The target was a GGDEF domain-containing protein from Hyphomicrobiales.

Target sequence: MSETDALTGLYNRRKLLETLDERHAAFAQQKAQTAVVVFDVDDFKRLNDELGHHAGDAALVEIARLCRENLRKSDVVARLGGDEFVIVMPGTDVSDALDIAERLRTQVPVTLRDTVRYASTISCGVSAFAVPDRLASDILTRADAGLYRSKRAGRNQVSSV

Starting minibinder sequence: MTLKERADKLSDEDKELFNYLLSKYAYYKNEDIDEDNIIEFIEDSYSFALSVVEKIKKQKENQ

A model of the two together, with the target as the first chain:
Amino acid sequence: MSETDALTGLYNRRKLLETLDERHAAFAQQKAQTAVVVFDVDDFKRLNDELGHHAGDAALVEIARLCRENLRKSDVVARLGGDEFVIVMPGTDVSDALDIAERLRTQVPVTLRDTVRYASTISCGVSAFAVPDRLASDILTRADAGLYRSKRAGRNQVSSV
Amino acid sequence: MTLKERADKLSDEDKELFNYLLSKYAYYKNEDIDEDNIIEFIEDSYSFALSVVEKIKKQKENQ
Repeated sequence: MSETDALTGLYNRRKLLETLDERHAAFAQQKAQTAVVVFDVDDFKRLNDELGHHAGDAALVEIARLCRENLRKSDVVARLGGDEFVIVMPGTDVSDALDIAERLRTQVPVTLRDTVRYASTISCGVSAFAVPDRLASDILTRADAGLYRSKRAGRNQVSSV
Repeated sequence: MTLKERADKLSDEDKELFNYLLSKYAYYKNEDIDEDNIIEFIEDSYSFALSVVEKIKKQKENQ
């Protein structure tokens, strides 16, 4: 079965969730920490409306390239569809994940201006596994709460819960 | 107080976040929800979402 997103070559939702199952088990068994970043492109609909869907697709491809350049071999990057991305970082705590997310946040508008002539930003949510997590995907839902805060606080920022 | 009662007492702002988290919780579920597990799923989703809303409220109080 397919494990990758056709547009970007990143992992898809199915592979992401499989990866998180493995990381959740490692956390439960060995306290091996994992952090995640969930992010999306601010005002992506406006980018598509103003420059066309080819520009939107080019922006998504460029973001995927930036992720690959800035992340370790052990990190997993997935696109869930539309403009939503998830990064899974084994051996990483929330503090380090916040730094990594902030670095990506600052680079995205620069590279998009250079490639698609539209300096869209991203908003990010960060989390790490916690003892009360019952499902492997709880880490994602908590990161989404951070993403929600980032968007409500004015977008173009990183938050954790 | 039941989970539903706790959710019903949330402010409009907190309820918006709560409902957002419920939708994300469901979106990330890797398997079908059926008659045998739907009640447990709903209770788990409510419990998780309420805990996150409460944590965010506590963080705001400490600013």

All structures and binding effects described here were predicted by computation, and none was measured.

## Design 1: D36E

The edit D36E lengthened an acidic side chain in a binder loop, where Asp36 had no lasting contact with the target. It was predicted to be tolerated, and the starting design remained the current lead. Glu36 found no partner either, so the extra methylene group probably had little to influence.

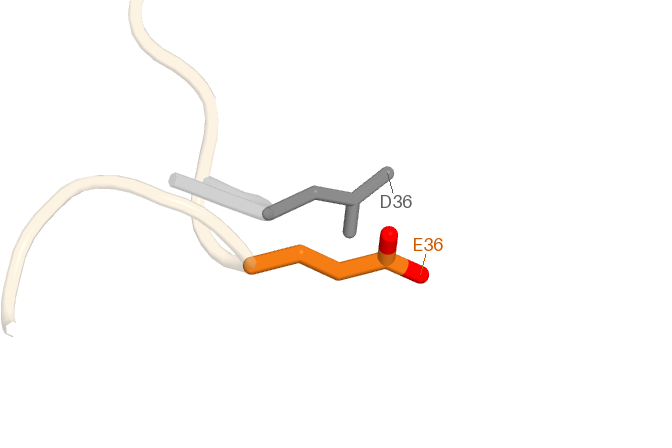
The D36E site, with the old side chain in gray and the new in orange; target residues, blue in close-ups, are too distant to appear here. In every panel, a dashed line is a polar contact in that particular model; the description keeps to bonds found in a majority of the models.

## Design 2: Y27D

In the binder's second helix, Y27D replaced an aromatic ring with a short acid. Tyr27 had rested against target Arg13, formed a backbone hydrogen bond with it, and bonded to the backbone of target Leu80. Predicted binding was essentially unchanged, and the edit was not kept.

Of those contacts, Asp27 preserved only the backbone bond to Arg13. Elsewhere, binder Leu17 gained contact with target Ala145, while binder Lys55 lost a hydrogen bond to target Val161. The ring appeared dispensable, perhaps because a backbone bond does not require a particular side chain.

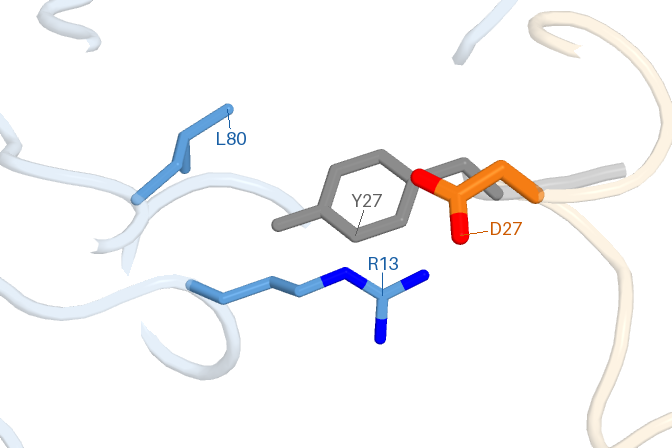
Y27D beside target Arg13 and Leu80.

## Design 3: L21F

Binder Leu21, in the second helix, lay against target Thr141 and Ala145, and L21F enlarged it to an aromatic residue. The design ranked far lower than the current lead and was discarded.

Phe21 touched the same residues and also target Asp144, but the binder shifted. Although binder Lys24 and Tyr27 picked up contacts, Tyr27 lost its backbone bond to target Arg13, and binder Tyr25 and Tyr28 lost their packing against target Leu135 and Asp144, respectively. The rigid ring was probably too bulky for a spot where the helices met closely.

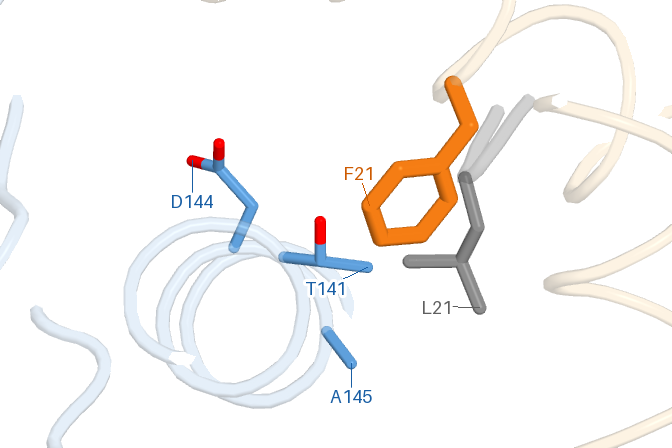
L21F with target Thr141, Asp144 and Ala145.

## Design 4: Y25I

Y25I put a branched aliphatic residue in place of second-helix Tyr25, which had leaned on target Leu135. The design ranked about level with the current lead and was not adopted. Ile25 touched target Thr141 instead, while binder Tyr28 lost contact with that threonine and binder Phe48 with target Arg142. The packing seemed to have been redistributed without net benefit.

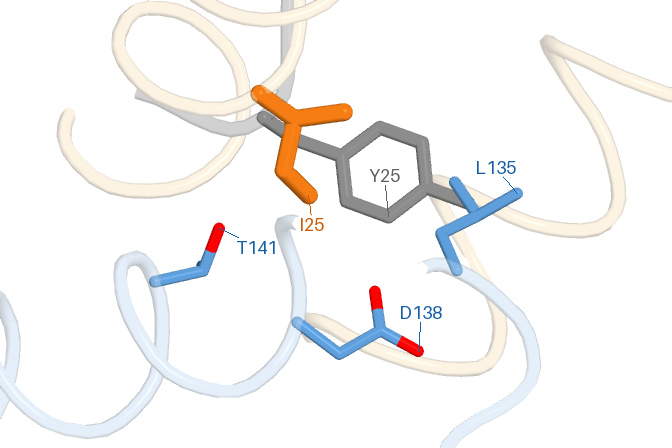
Y25I among target Leu135, Asp138 and Thr141.

## Design 5: K29A

Toward the end of the second helix, binder Lys29 only grazed target Arg13. K29A cut this side chain back to a methyl group. The edit was predicted to be advantageous, and the design became the current lead.

Ala29 made only marginal contact with target Arg13 and Ser137, so the contacts did not explain the gain. Removing a positive charge near an arginine may have helped, as may alanine's strong preference for helices.

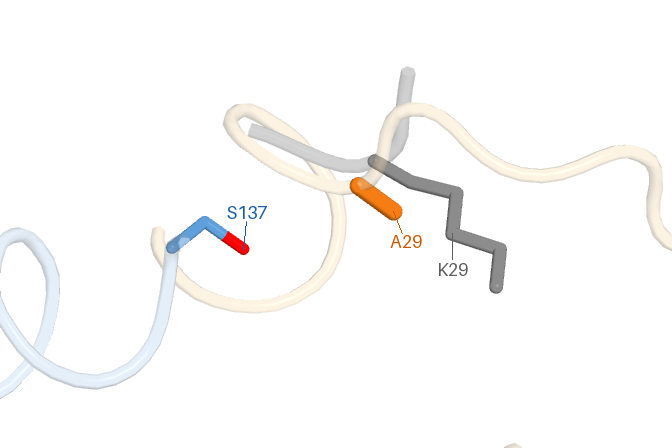
K29A next to target Ser137.

## Design 6: N30R, I56V and K60E

This design combined N30R in the binder's second helix with I56V and K60E in its third. Ile56 had touched target Val161, whereas Asn30 and Lys60 had no regular partners. Predicted binding improved, and all three edits joined K29A in the current lead.

Glu60 formed a salt bridge with target Arg149, and Val56 lay against both Arg149 and Val161. Binder Leu17 and Val52 gained packing with target Ala145 and Arg142, while binder Asp44 and Phe48 lost packing with target Arg134 and Arg142. Like charges also approached each other, binder Arg30 near target Arg13 and binder Lys55 near target Arg142. The charge reversal at position 60 was a plausible source of the gain, but no edit was tested alone.

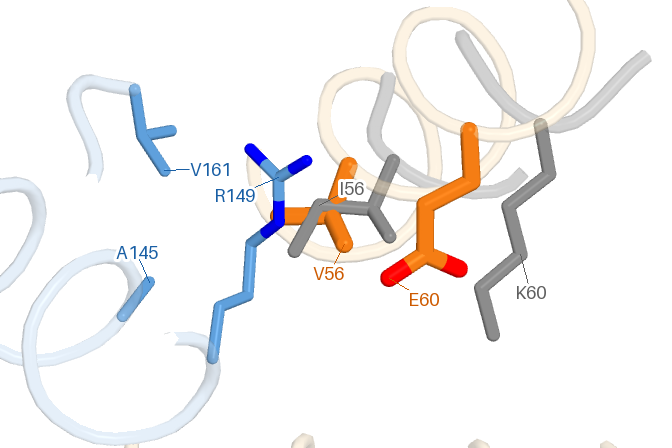
I56V and K60E with target Ala145, Arg149 and Val161.

## Design 7: L17I, K24M and V56D

L17I, K24M and V56D altered interface positions on both contacting helices. Binder Leu17 had touched target Ala145 and Tyr148, Lys24 had paired with target Glu84 and lain along Asp144, and Val56 had met target Arg149 and Val161. The combination was predicted to be severely damaging and was dropped.

The binder could no longer be placed reliably, leaving no new contacts to interpret. Isoleucine branches close to the backbone, methionine cannot form a salt bridge, and aspartate brings charge to a packing site. Any of these could have contributed.

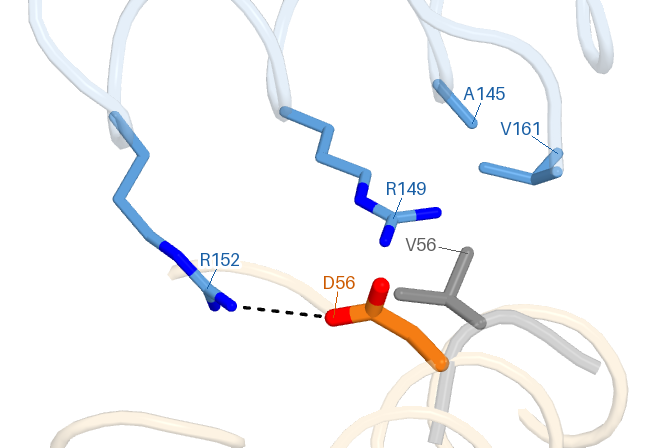
V56D with target Ala145, Arg149, Arg152 and Val161.

## Design 8: L17I, Y25F and E31Y

Here L17I accompanied Y25F and E31Y, all in the binder's second helix. In the current lead, Leu17 contacted target Ala145 and Tyr148, Tyr25 contacted target Leu135, and Glu31 formed a salt bridge with target Arg13. Predicted binding was greatly reduced, and the edits were set aside.

Again, the modelled arrangement was too uncertain to read. The presence of L17I in both this design and the previous one cast suspicion on it without establishing its role. Losing the acid opposite Arg13 was also a reasonable explanation.

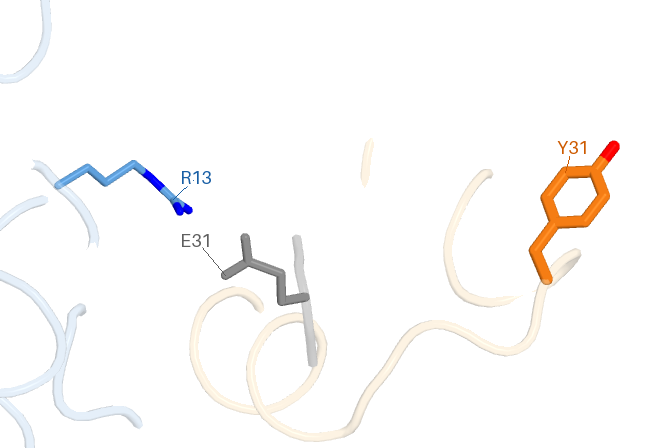
E31Y near target Arg13, with the variant superimposed on the earlier design's pose.

## Design 9: E54D

E54D shortened Glu54, a third-helix binder residue that did not consistently reach the target. The ranking hardly moved, and the current lead stood. Asp54 also stayed clear of the target, suggesting that a small change with the same charge mattered little outside the interface.

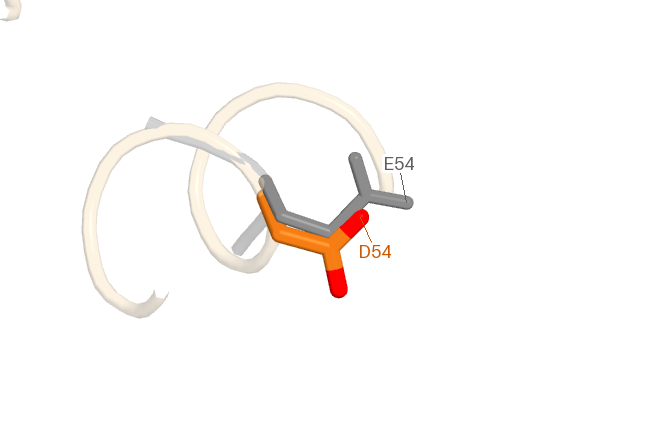
The E54D site, with no target residue near enough to be drawn.

## Design 10: E60D

E60D applied the same shortening to binder Glu60, the salt-bridge partner of target Arg149. This edit was predicted to be tolerated, though it was not carried forward. Asp60 maintained the bridge, probably because the long, flexible arginine could meet an acid of either length.

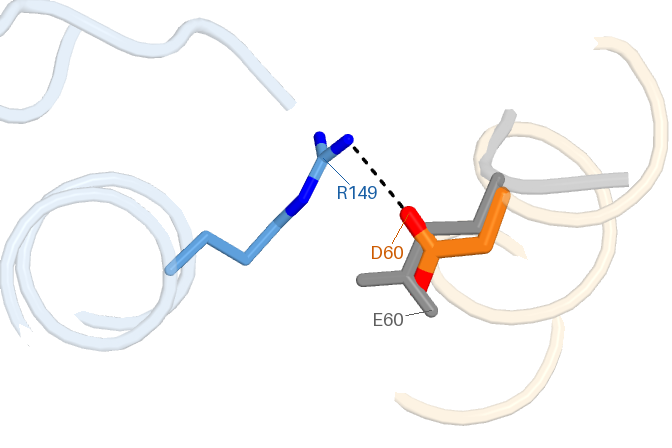
E60D opposite target Arg149.

## Design 11: K24I, A29N and E60D

E60D was next combined with K24I and A29N. Binder Lys24 had bridged to target Glu84 and rested on Asp144, Ala29 had brushed target Arg13, Leu135 and Ser137, and Glu60 had paired with target Arg149. The design ranked much lower than the current lead, which was retained.

Ile24 sat against target Thr141 and Asp144, Asn29 hydrogen-bonded to Ser137, and Asp60 kept its bridge. Binder Tyr20 gained a hydrogen bond to Asp144, but binder Glu40 lost its bridge to target Arg134 and binder Val52 its contact with target Arg142. Since E60D alone had been neutral, the other edits were the likelier causes. Placing a nonpolar residue beside acidic target groups was one plausible cost, although it could not be separated from the effect of A29N.

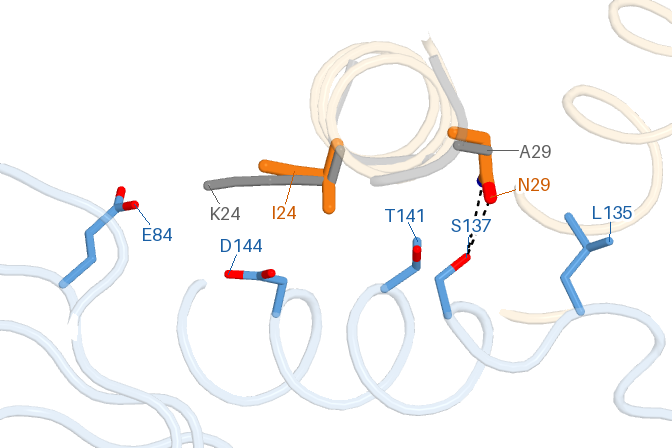
K24I and A29N with target Glu84, Leu135, Ser137, Thr141 and Asp144.

## Design 12: Y25R

Y25R exchanged binder Tyr25, still in contact with target Leu135, for a long, positively charged residue. The design ranked higher and became the current lead.

Arg25 kept the Leu135 contact and added a salt bridge to target Asp138. Binder Lys24 switched its bridge from target Glu84 to Asp144, and binder Asp44 and Phe48 regained their packing with target Arg134 and Arg142. Arginine probably suited the site because its hydrocarbon stem could pack while its tip paired with an acid. Isoleucine, neutral in effect on the starting design, had offered only packing.

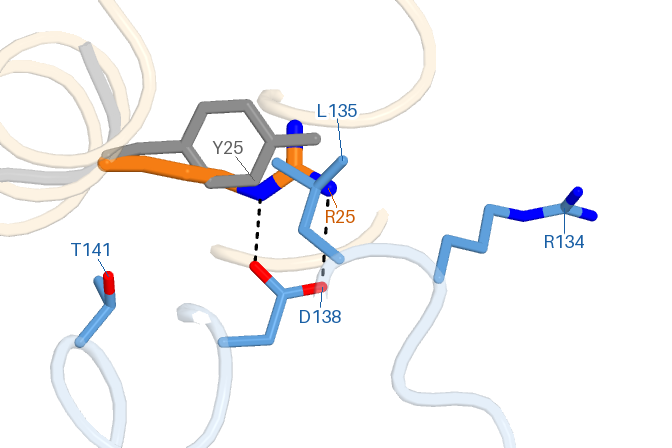
Y25R among target Arg134, Leu135, Asp138 and Thr141.

## Design 13: R30Q

Binder Arg30 sat close to the like charge of target Arg13, and R30Q made it neutral. Predicted binding stayed about the same, so arginine was retained. Gln30 only skimmed Arg13, while binder Tyr27 gained packing against it. Any repulsion had probably been mild, as is possible when flexible side chains can turn toward solvent.

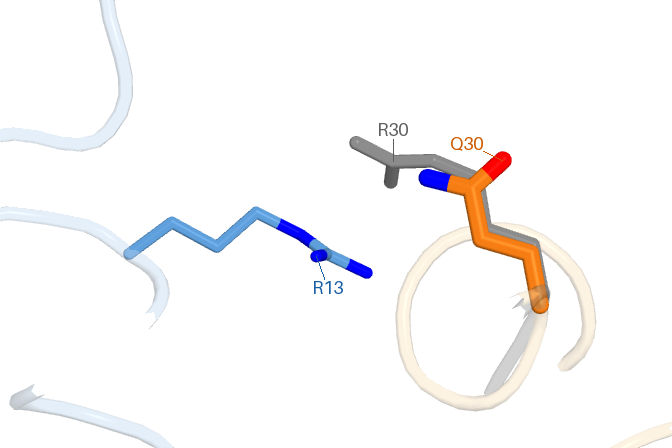
R30Q beside target Arg13.

## Design 14: K24P

K24P introduced proline into the binder's second helix, where Lys24 both lay against target Asp144 and formed a salt bridge with it. The edit was predicted to be highly damaging and was rejected.

Pro24 scarcely reached target Thr141 and Asp144, and binder Glu16 lost its packing with target Tyr148. Proline has neither a charge nor the amide hydrogen needed for helical bonding, so it may have distorted the helix as well as removing the bridge. Every design that replaced Lys24 ranked far lower, though only this one changed it alone.

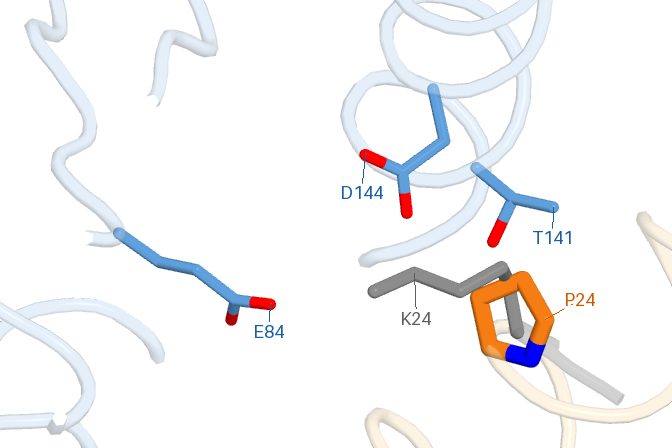
K24P with target Glu84, Thr141 and Asp144.

## Design 15: Y20H

Binder Tyr20, in the second helix, spanned target Asp144 and Tyr148, and Y20H gave it a smaller, more polar ring. No clear change in predicted binding followed, and the current lead was kept.

His20 still touched Tyr148 and hydrogen-bonded to Asp144. Binder Glu16, however, lost its hydrogen bond and packing with Tyr148, and binder Tyr28 lost contact with target Ser137. The new bond may have roughly offset these losses.

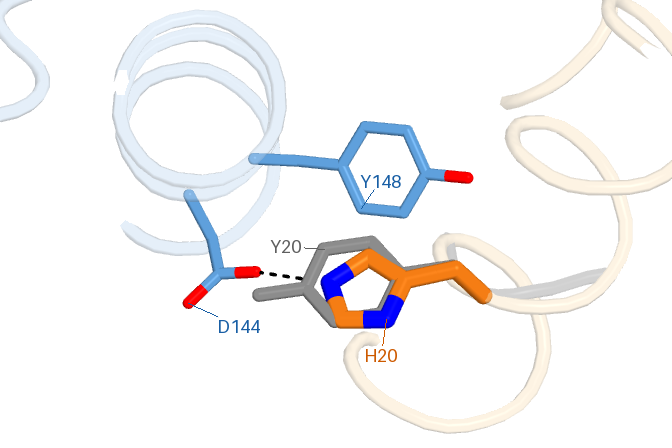
Y20H with target Asp144 and Tyr148.

## Design 16: K55V

In the third helix, binder Lys55 rested on target Val161 with its charge near target Arg142. K55V substituted a short nonpolar side chain. It was predicted to be tolerated but was not adopted. Val55 made only glancing contact with Val161, so relief from repulsion may have been balanced by poorer packing.

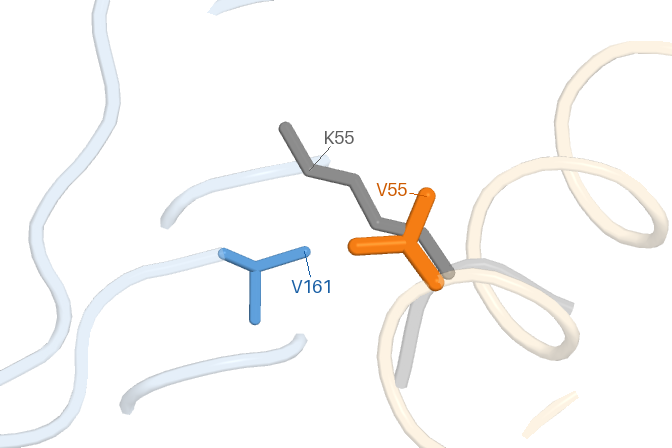
K55V near target Val161.

## What the predictions favored

Design 12 was the best overall and ranked far higher than the starting design, with a confidently predicted interface. It carried Y25R, K29A, N30R, I56V and K60E.

Final minibinder sequence: MTLKERADKLSDEDKELFNYLLSKRAYYAREDIDEDNIIEFIEDSYSFALSVVEKVKKQEENQ

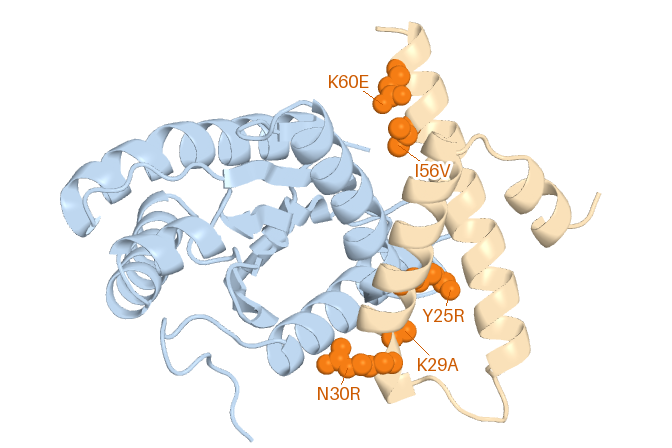
The whole final complex, with the target in pale blue, the binder in pale orange and side chains that differ from the start as orange spheres.

The modelled interface centered on the target's helical stretch from Ser137 to Arg152. Binder Leu17, Tyr20, Leu21 and Tyr28 packed against it from the second helix, and Phe48, Val52 and Val56 from the third. Around this core, binder Glu16, Glu31 and Asp44 paired with target Arg152, Arg13 and Arg134, respectively. Several of these positions were never varied alone, so their importance was inferred from contacts.

The predictions favored leucine over a bulky ring at binder position 21, and accepted either tyrosine or histidine at 20. They also favored complementary charges: lysine at 24 near target Asp144 and Glu84, arginine at 25 facing target Asp138, and probably an acid of either length at 60 facing target Arg149. Alanine was preferred to lysine at 29, while the substitutions tried singly at 27, 30, 36, 54 and 55 made little difference.

The clearest changes to avoid were phenylalanine at 21 and proline at 24. Combined edits also argued, less directly, against nonpolar residues at 24, isoleucine at 17, aspartate at 56 and loss of the acid at 31. Overall, the predictions favored intact helices and a closely fitted nonpolar core, bordered by charges matched to those of the target.